Fitting an antibody to holo-[acyl-carrier-protein] synthase

How can one binder suit a surface that mixes exposed charges, oily side chains and open backbone? The helices and loops at this site on Nocardia holo-[acyl-carrier-protein] synthase present all three. The binder is an antibody Fv, and its structures and changes in binding all come from computation, not experiment.

Target: MTRIAPHSVLLPAISGPTALSAGVDIAAVDRIRTLLAAGNAFCEQVFRPAEIAYCTAFRDPAPHFAARFGAKEATLKALRLGLGVPPATRRLRDIEVCRTTGAPHLLLHHRMATLARRRGLTGATVSLSHDGDYALAWVLLAGQGCG

Starting design: VH: QVQLQQSGAELVKPGASVKLSCKASGYTDDELPVYWVKQRPGQGLEWIGEIIPYNGKTNFNEKFKSKATLTVDKSSSTAYMQLSSLTSEDSAVYYCTRNNPENYWGQGTLVTVSA VL: DIQMTQSPASLSVSVGETVTITCRASENIGIFLAWYQQKQGKSPQLLVYAASYLADGVPSRFSGSGSGTQYSLKINSLQSEDFGSYYCQHRNLNSVTFGGGTKLEIK

This is the structural model for those sequences.
């Protein structure tokens, strides 16, 4: 009988029908700050009202906008929606980063929601950070039978 | 829902110090700042400063840098403002306010500095 | 360092009228302007954030507009509960600045 030592655990390889796709994005905080200062259009085209309310609650909103911009881009990368697809299919405003309690999460709208259903998405993990000049966003999407 | 409950009215003598409290009930996001605002009778709103509960980082209106000290006790969800070397110009209502992400204000604390 | 000039300082109007309150910034502040309402004896309440977005529960007769250095709060079909004081507010990295306020009184 083969025994595993009492202070050890064997972690088996990941298997099963769950498909995983990841995206990461780094956004320059000062570029976002410049876009926000230029007028209202960037803000209105890219962010939903709840995101604007959250970010503008901070003393310096630019890093928080940059992180959300990055999360939207990372989501597109995880969905493999590159620049060759129609703009209406890649609308950043339709990828909402929510933070009501605890960790951030995604709410998908309109065509993004339709795409998520078609691909069988069952969940997502979002992680945001910023330091100095940059914001970073990481997105992991999970689905069943995406193939 | 978040509610901000401020400490009761204070009657103090010139030259004294006072410590005001602002307790949050409900869930709060510690990365969002707590702001303090002064309003003298019949006057407008004046920002004193802010504190971010997560890391204790403060930022002050220059006018109040030597007047006010801001602290936070995260275990009790209570922010504090100490006002020092009080004069009659410090007689006012003092508000705390914060976002979570919706905006909430305390009920205000009246401070009266009287000889 | 940014100064916020709010006008008028007071305004006497009747229920049902349309009111516009203005706020001028000493430099470009983009979307970073808010409007607050303070009824007599009460704490201020947020009306508008990011220049033009209504806070939850604010009636649609309120609207905010503007960009750059010029901002307005408009109240259509004034109601009796709308009387009180109104403040614009700007926030940047170093400071939070309120306008001087506008007292809205019943005529």

Numbering runs sequentially along each chain. Antibody residues are marked heavy or light, and all others are the target's. Each round is compared with the working design, the best so far.

What happens with heavy Asn99 to Ile and light Tyr53 to Val?

Prediction: Binding is far weaker, with no reliable pose. Heavy Asn99 in CDR-H3 normally rests on Ala57, and light Tyr53 in CDR-L2 covers Pro49 and Ile52. Losing either the polar amide or the broad ring could be responsible.

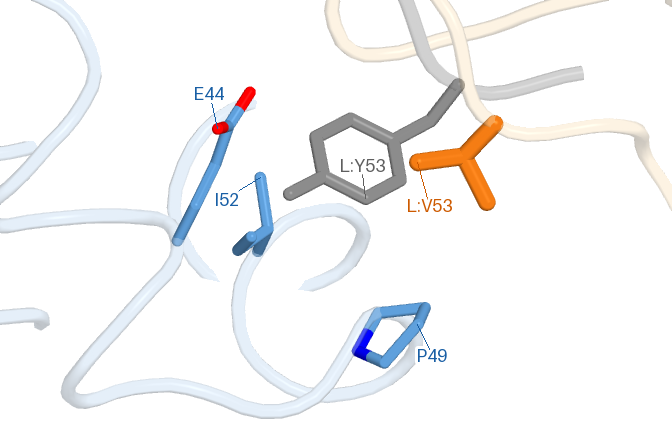
Light Tyr53 to Val near target Glu44, Pro49 and Ile52, with the old side chain gray, the new one orange and the target's residues blue. Throughout, dashed lines are the polar contacts of just the one model drawn; only those that persist from model to model count as bonds in the text.

How does light Arg91 to Asp fare?

Prediction: It underperforms badly in silico, and its placement is uncertain. The CDR-L3 arginine lies against Arg59. Aspartate offers the opposite charge, but may be too short to replace that packing.

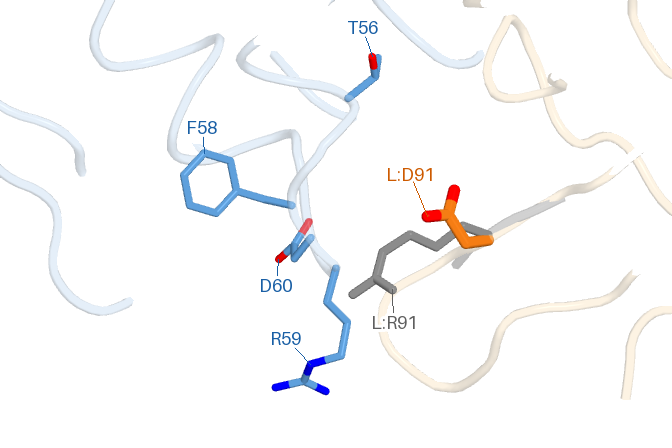
Light Arg91 to Asp, laid onto the earlier pose, with target Thr56, Phe58, Arg59 and Asp60.

What does heavy Pro33 to Trp do?

Prediction: The variant is predicted to bind far worse and finds no convincing pose. This CDR-H1 proline sits against Phe58. Tryptophan may crowd the spot, and it removes proline's restraint on the loop.

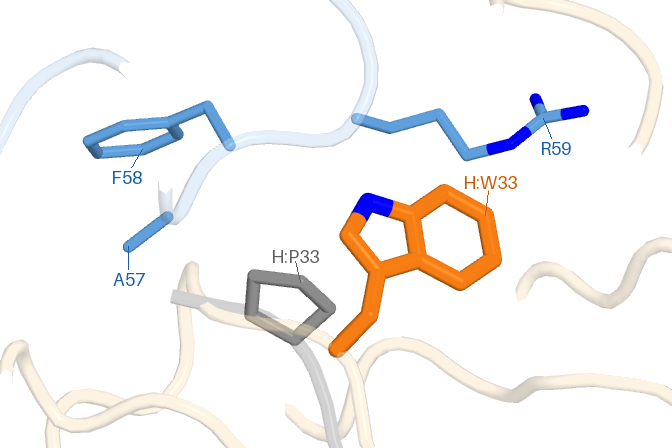
Heavy Pro33 to Trp beside target Ala57, Phe58 and Arg59.

What about heavy Asn59 to Ser?

Prediction: Predicted binding is about the same. This CDR-H2 position trades packing against Arg59 for a hydrogen bond to it, apparently an even exchange.

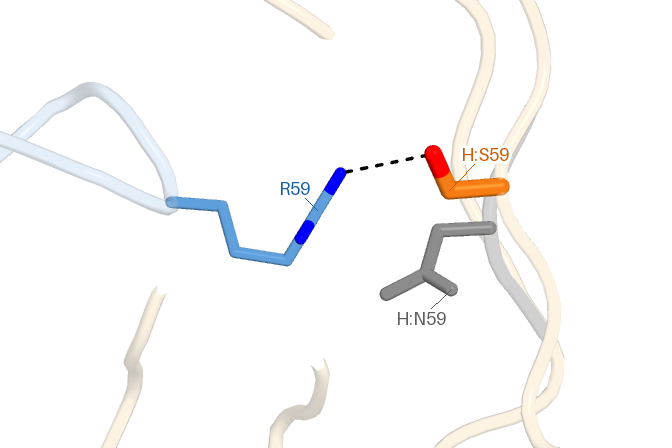
Heavy Asn59 to Ser beside target Arg59.

What follows from light Gly30 to Ala with light Asn92 to Arg?

Prediction: The pair performs much like the working design in silico. The new methyl in CDR-L1 meets Ala37, while light Arg92, like the asparagine, only grazes Arg59. Elsewhere, gains and losses seem to balance.

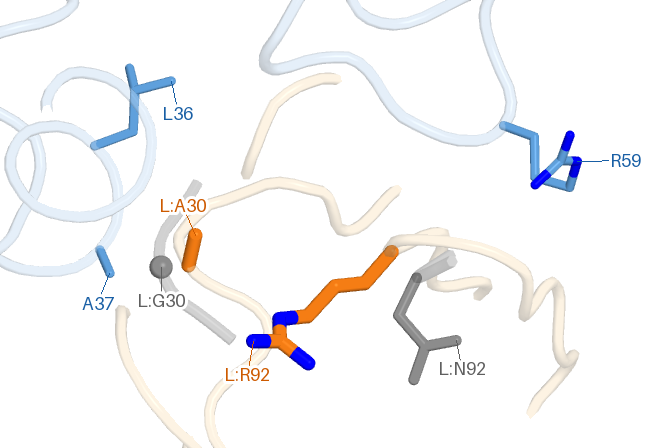
Light Gly30 to Ala and light Asn92 to Arg near target Leu36, Ala37 and Arg59.

How do heavy Leu32 to Val, heavy Pro101 to Val and light Leu93 to Thr combine?

Prediction: Computed binding hardly changes. Heavy Val32 keeps Phe58 and swaps Ala57 for Tyr54, and heavy 101 loses only a glancing contact. Light Thr93 preserves the backbone hydrogen bond to Arg59 and the packing on Asp60.

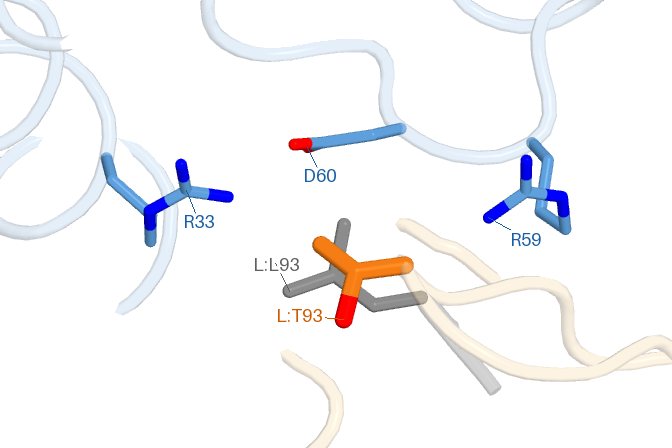
Light Leu93 to Thr near target Arg33, Arg59 and Asp60.

And heavy Leu32 to Val with light Gly30 to Leu and light Asn92 to Ser?

Prediction: Predicted binding is far weaker, with no dependable pose. Heavy Val32 is tolerated in the previous round, so suspicion falls on the light chain. Leucine might crowd Leu36, Ala37 and Asn40, which the glycine just brushes, though the serine cannot be excluded.

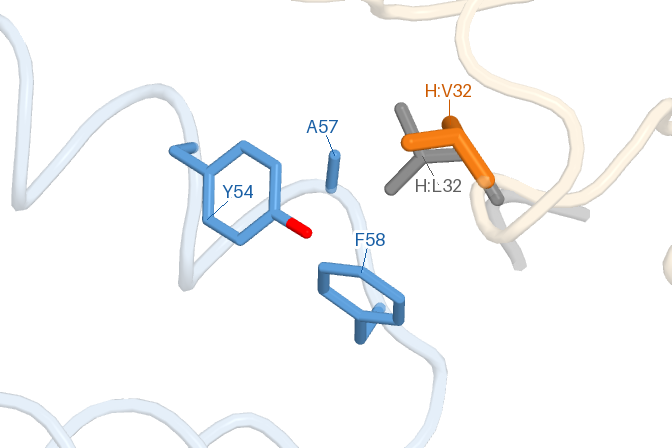
Heavy Leu32 to Val near target Tyr54, Ala57 and Phe58.

What comes of heavy Asn59 to Ser with light Ser52 to Tyr?

Prediction: The pair outperforms in silico and becomes the working design. Heavy Ser59 again hydrogen-bonds to Arg59. In CDR-L2, light Ser52 scarcely reaches Glu44, whereas tyrosine lies against Asn40, and light Ile31 shifts from Asn40 to Leu36. Since heavy Ser59 alone is neutral, the tyrosine probably supplies the gain here.

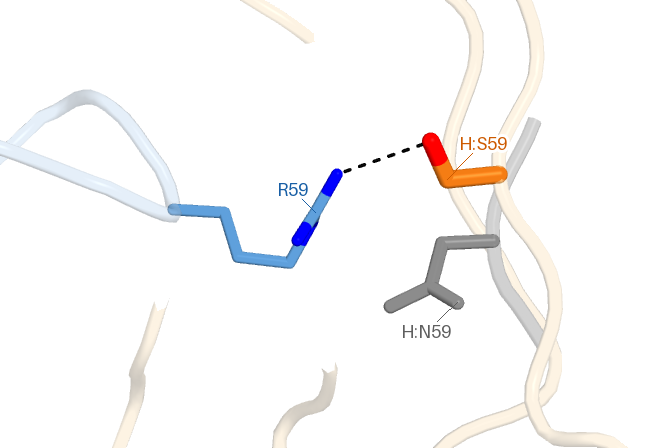
Heavy Asn59 to Ser next to target Arg59.

What is the effect of heavy Glu31 to Asp with heavy Tyr35 to Asp?

Prediction: This variant is predicted to bind worse. Heavy Asp31 retains the salt bridge to Arg99. Heavy Asp35, however, loses the tyrosine's packing and hydrogen bond to the Arg59 backbone, making its shorter reach the likelier cause.

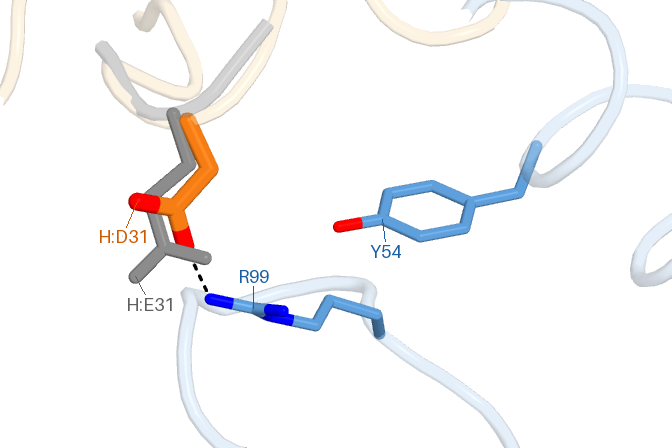
Heavy Glu31 to Asp near target Tyr54 and Arg99.

How about heavy Pro33 to Ile with light Tyr53 to Arg?

Prediction: The combination underperforms by a wide margin in silico, leaving no trustworthy pose. It replaces the rings that meet Phe58 and Ile52. Both positions figure in earlier large losses, but their shares here cannot be separated.

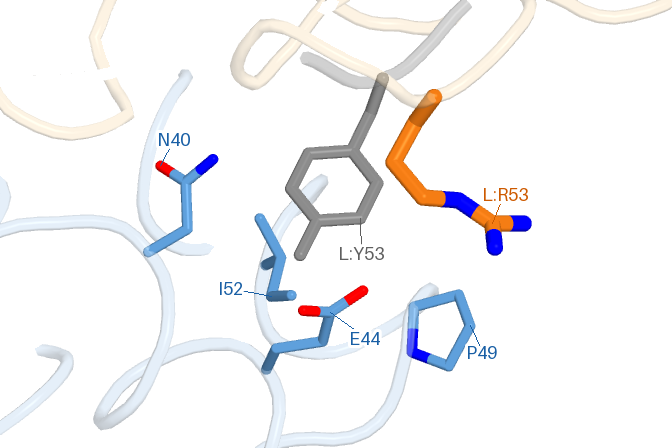
Light Tyr53 to Arg near target Asn40, Glu44, Pro49 and Ile52.

What results from heavy Tyr27 to Gln, heavy Ser59 to Gly and light Leu93 to Pro?

Prediction: Predicted binding is stronger, and all three enter the working design. Heavy Gln27 still meets Thr101, heavy Gly59 gives up the hydrogen bond to Arg59, and light Pro93 keeps leucine's contacts. Heavy Tyr35 and light Arg91 gain hydrogen bonds to the Ala57 backbone, though other contacts lapse. The loops may settle better, but no single mutation can be credited.

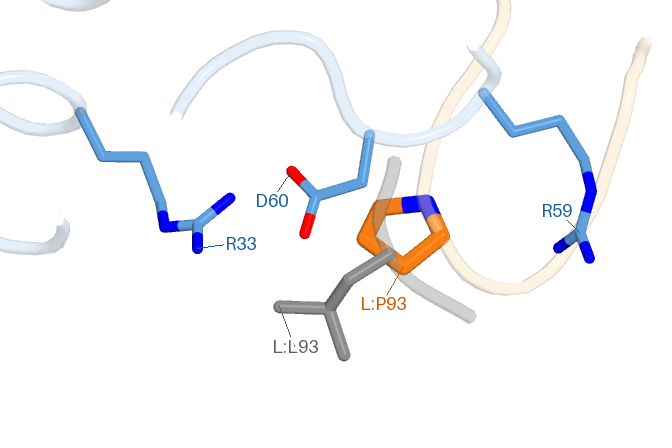
Light Leu93 to Pro near target Arg33, Arg59 and Asp60.

How does heavy Glu50 to His perform?

Prediction: Modelled binding is much weaker. Histidine in CDR-H2 still touches Arg59 but lacks the negative charge for a salt bridge. Heavy Asp29 also loses its bridge to Arg99, and heavy Pro33 leaves Phe58, suggesting that this charge pair anchors the wider interface.

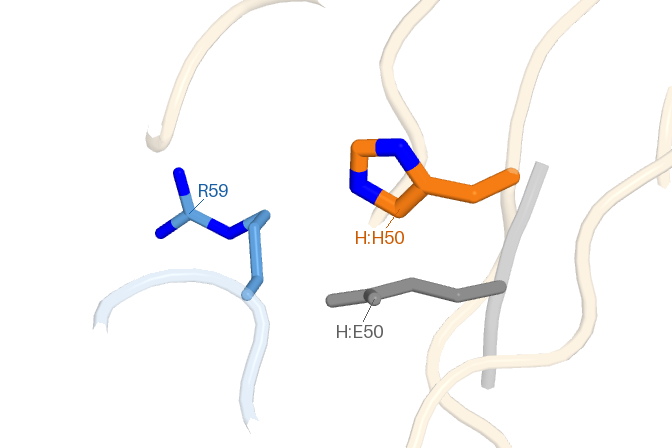
Heavy Glu50 to His beside target Arg59.

What happens with light Phe32 to Ser and light Tyr52 to Ser?

Prediction: The variant is predicted to bind about as well. Light 32 gives up packing on Leu36, Thr56 and Pro61, and light 52 leaves Asn40. The contacts do not explain why this costs so little, but neither ring appears essential in this setting.

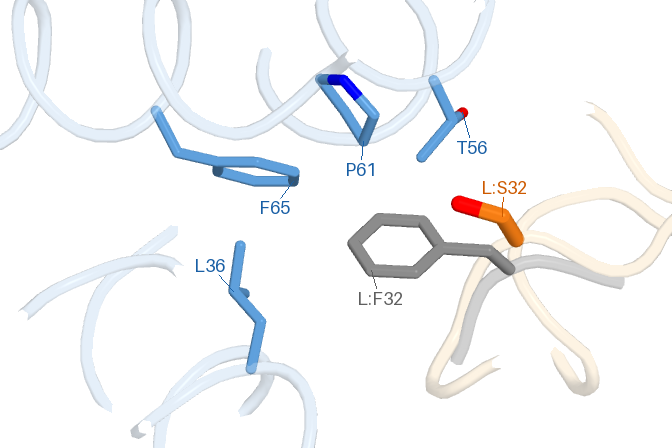
Light Phe32 to Ser near target Leu36, Thr56, Pro61 and Phe65.

What does light Pro93 to Gly bring?

Prediction: It is predicted to bind better and joins the working design. Packing on Asp60 disappears, but a backbone-to-backbone hydrogen bond with Arg59 adds to the existing bond. Light Gly30 and light Ile31 also pair with the backbones of Ala37 and Leu36. Glycine's flexibility and minimal size plausibly allow a closer approach.

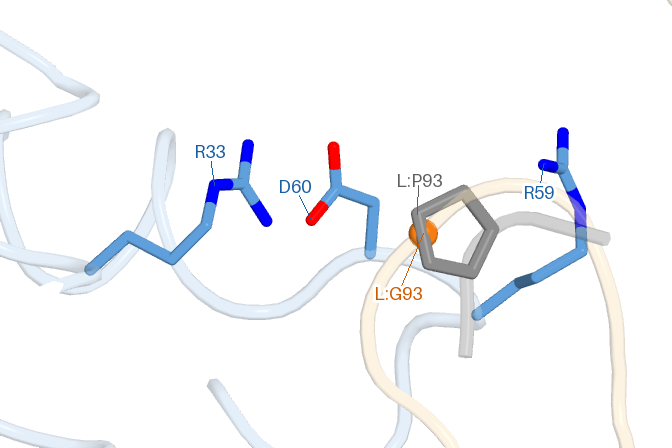
Light Pro93 to Gly near target Arg33, Arg59 and Asp60.

What about light Gly30 to Glu with light Tyr49 to Lys?

Prediction: Predicted binding is far weaker. Light Glu30 gains a salt bridge to Arg33, but loses the backbone bond to Ala37 and approaches the like-charged Asp60. In the framework, light Lys49 keeps Ala53 while losing Ile52 and the hydrogen bond to the Pro49 backbone. Either mutation could outweigh the new bridge.

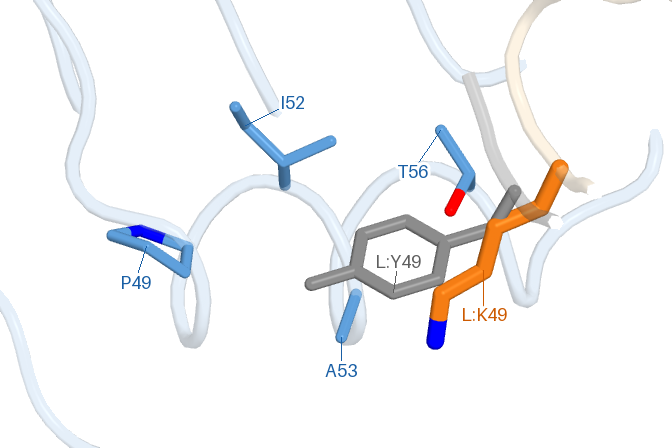
Light Tyr49 to Lys near target Pro49, Ile52, Ala53 and Thr56.

How do heavy Glu31 to Asp and light Ile31 to Thr fare?

Prediction: Together they underperform severely in silico. Heavy Asp31 again holds Arg99. Light Thr31 hydrogen-bonds to the Leu36 backbone and touches Gly39, but abandons isoleucine's packing on Leu36, Cys43 and Phe65. A small polar group probably suits this oily patch poorly, although the aspartate, present in two losses, may contribute.

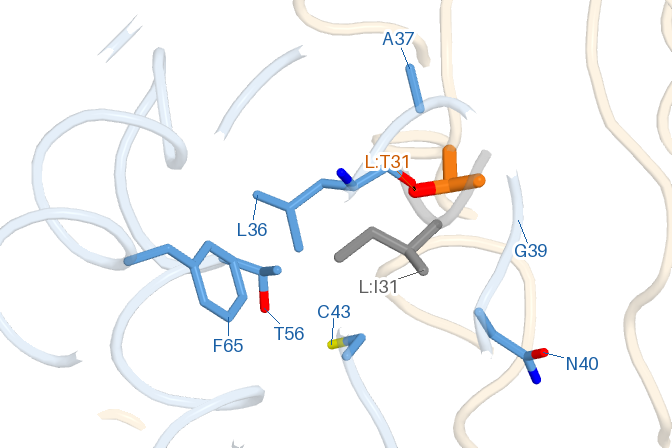
Light Ile31 to Thr among target Leu36, Gly39, Cys43 and Phe65.

What follows from heavy Gln27 to Tyr, light Tyr52 to Ser and light Gly93 to Pro?

Prediction: The variant is predicted to bind worse. Heavy Tyr27 adds contact with Gly102, while light Ser52 leaves Asn40. With light Pro93, the backbone pairings to Arg59, Ala37 and Leu36 vanish. This mirrors the isolated glycine result, so proline likely accounts for some of the loss.

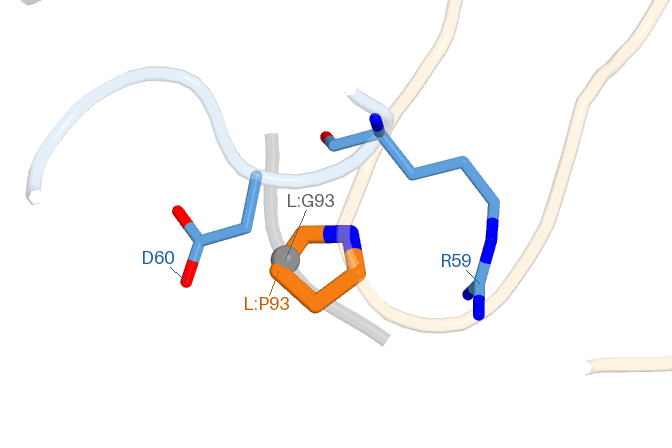
Light Gly93 to Pro beside target Arg59 and Asp60.

Which design comes out best overall?

It carries heavy Tyr27 to Gln, heavy Asn59 to Gly, light Ser52 to Tyr and light Leu93 to Gly. It is predicted to bind far better than the start, with a confidently modelled interface.

Final design: VH: QVQLQQSGAELVKPGASVKLSCKASGQTDDELPVYWVKQRPGQGLEWIGEIIPYNGKTGFNEKFKSKATLTVDKSSSTAYMQLSSLTSEDSAVYYCTRNNPENYWGQGTLVTVSA VL: DIQMTQSPASLSVSVGETVTITCRASENIGIFLAWYQQKQGKSPQLLVYAAYYLADGVPSRFSGSGSGTQYSLKINSLQSEDFGSYYCQHRNGNSVTFGGGTKLEIK

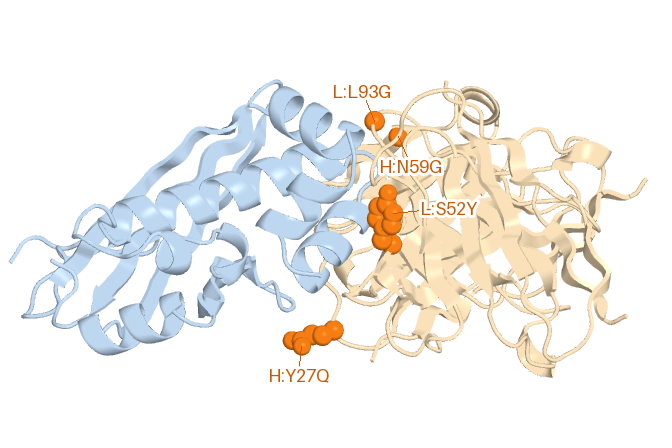
The final complex, with the target pale blue, the binder pale orange and side chains that differ from the start as orange spheres.

What does this target want from a binder?

The predictions favor surrounding Arg59 with an acid at heavy 50, long packing side chains at heavy 35 and light 91, and glycine at light 93 for backbone pairing. They favor compact proline at heavy 33 against Phe58, while acids at heavy 29 and 31 meet Arg99.

On the helices, with less certainty because the mutations come in groups, they favor a small residue at light 30, a hydrophobic one at light 31, and tyrosines at light 49 and 53 against Ile52. Tyrosine at light 52 seems helpful in some settings.

They argue against removing the charge at heavy 50, adding bulk at heavy 33 or light 30, and trading established packing for a charged group merely because an opposite charge lies nearby.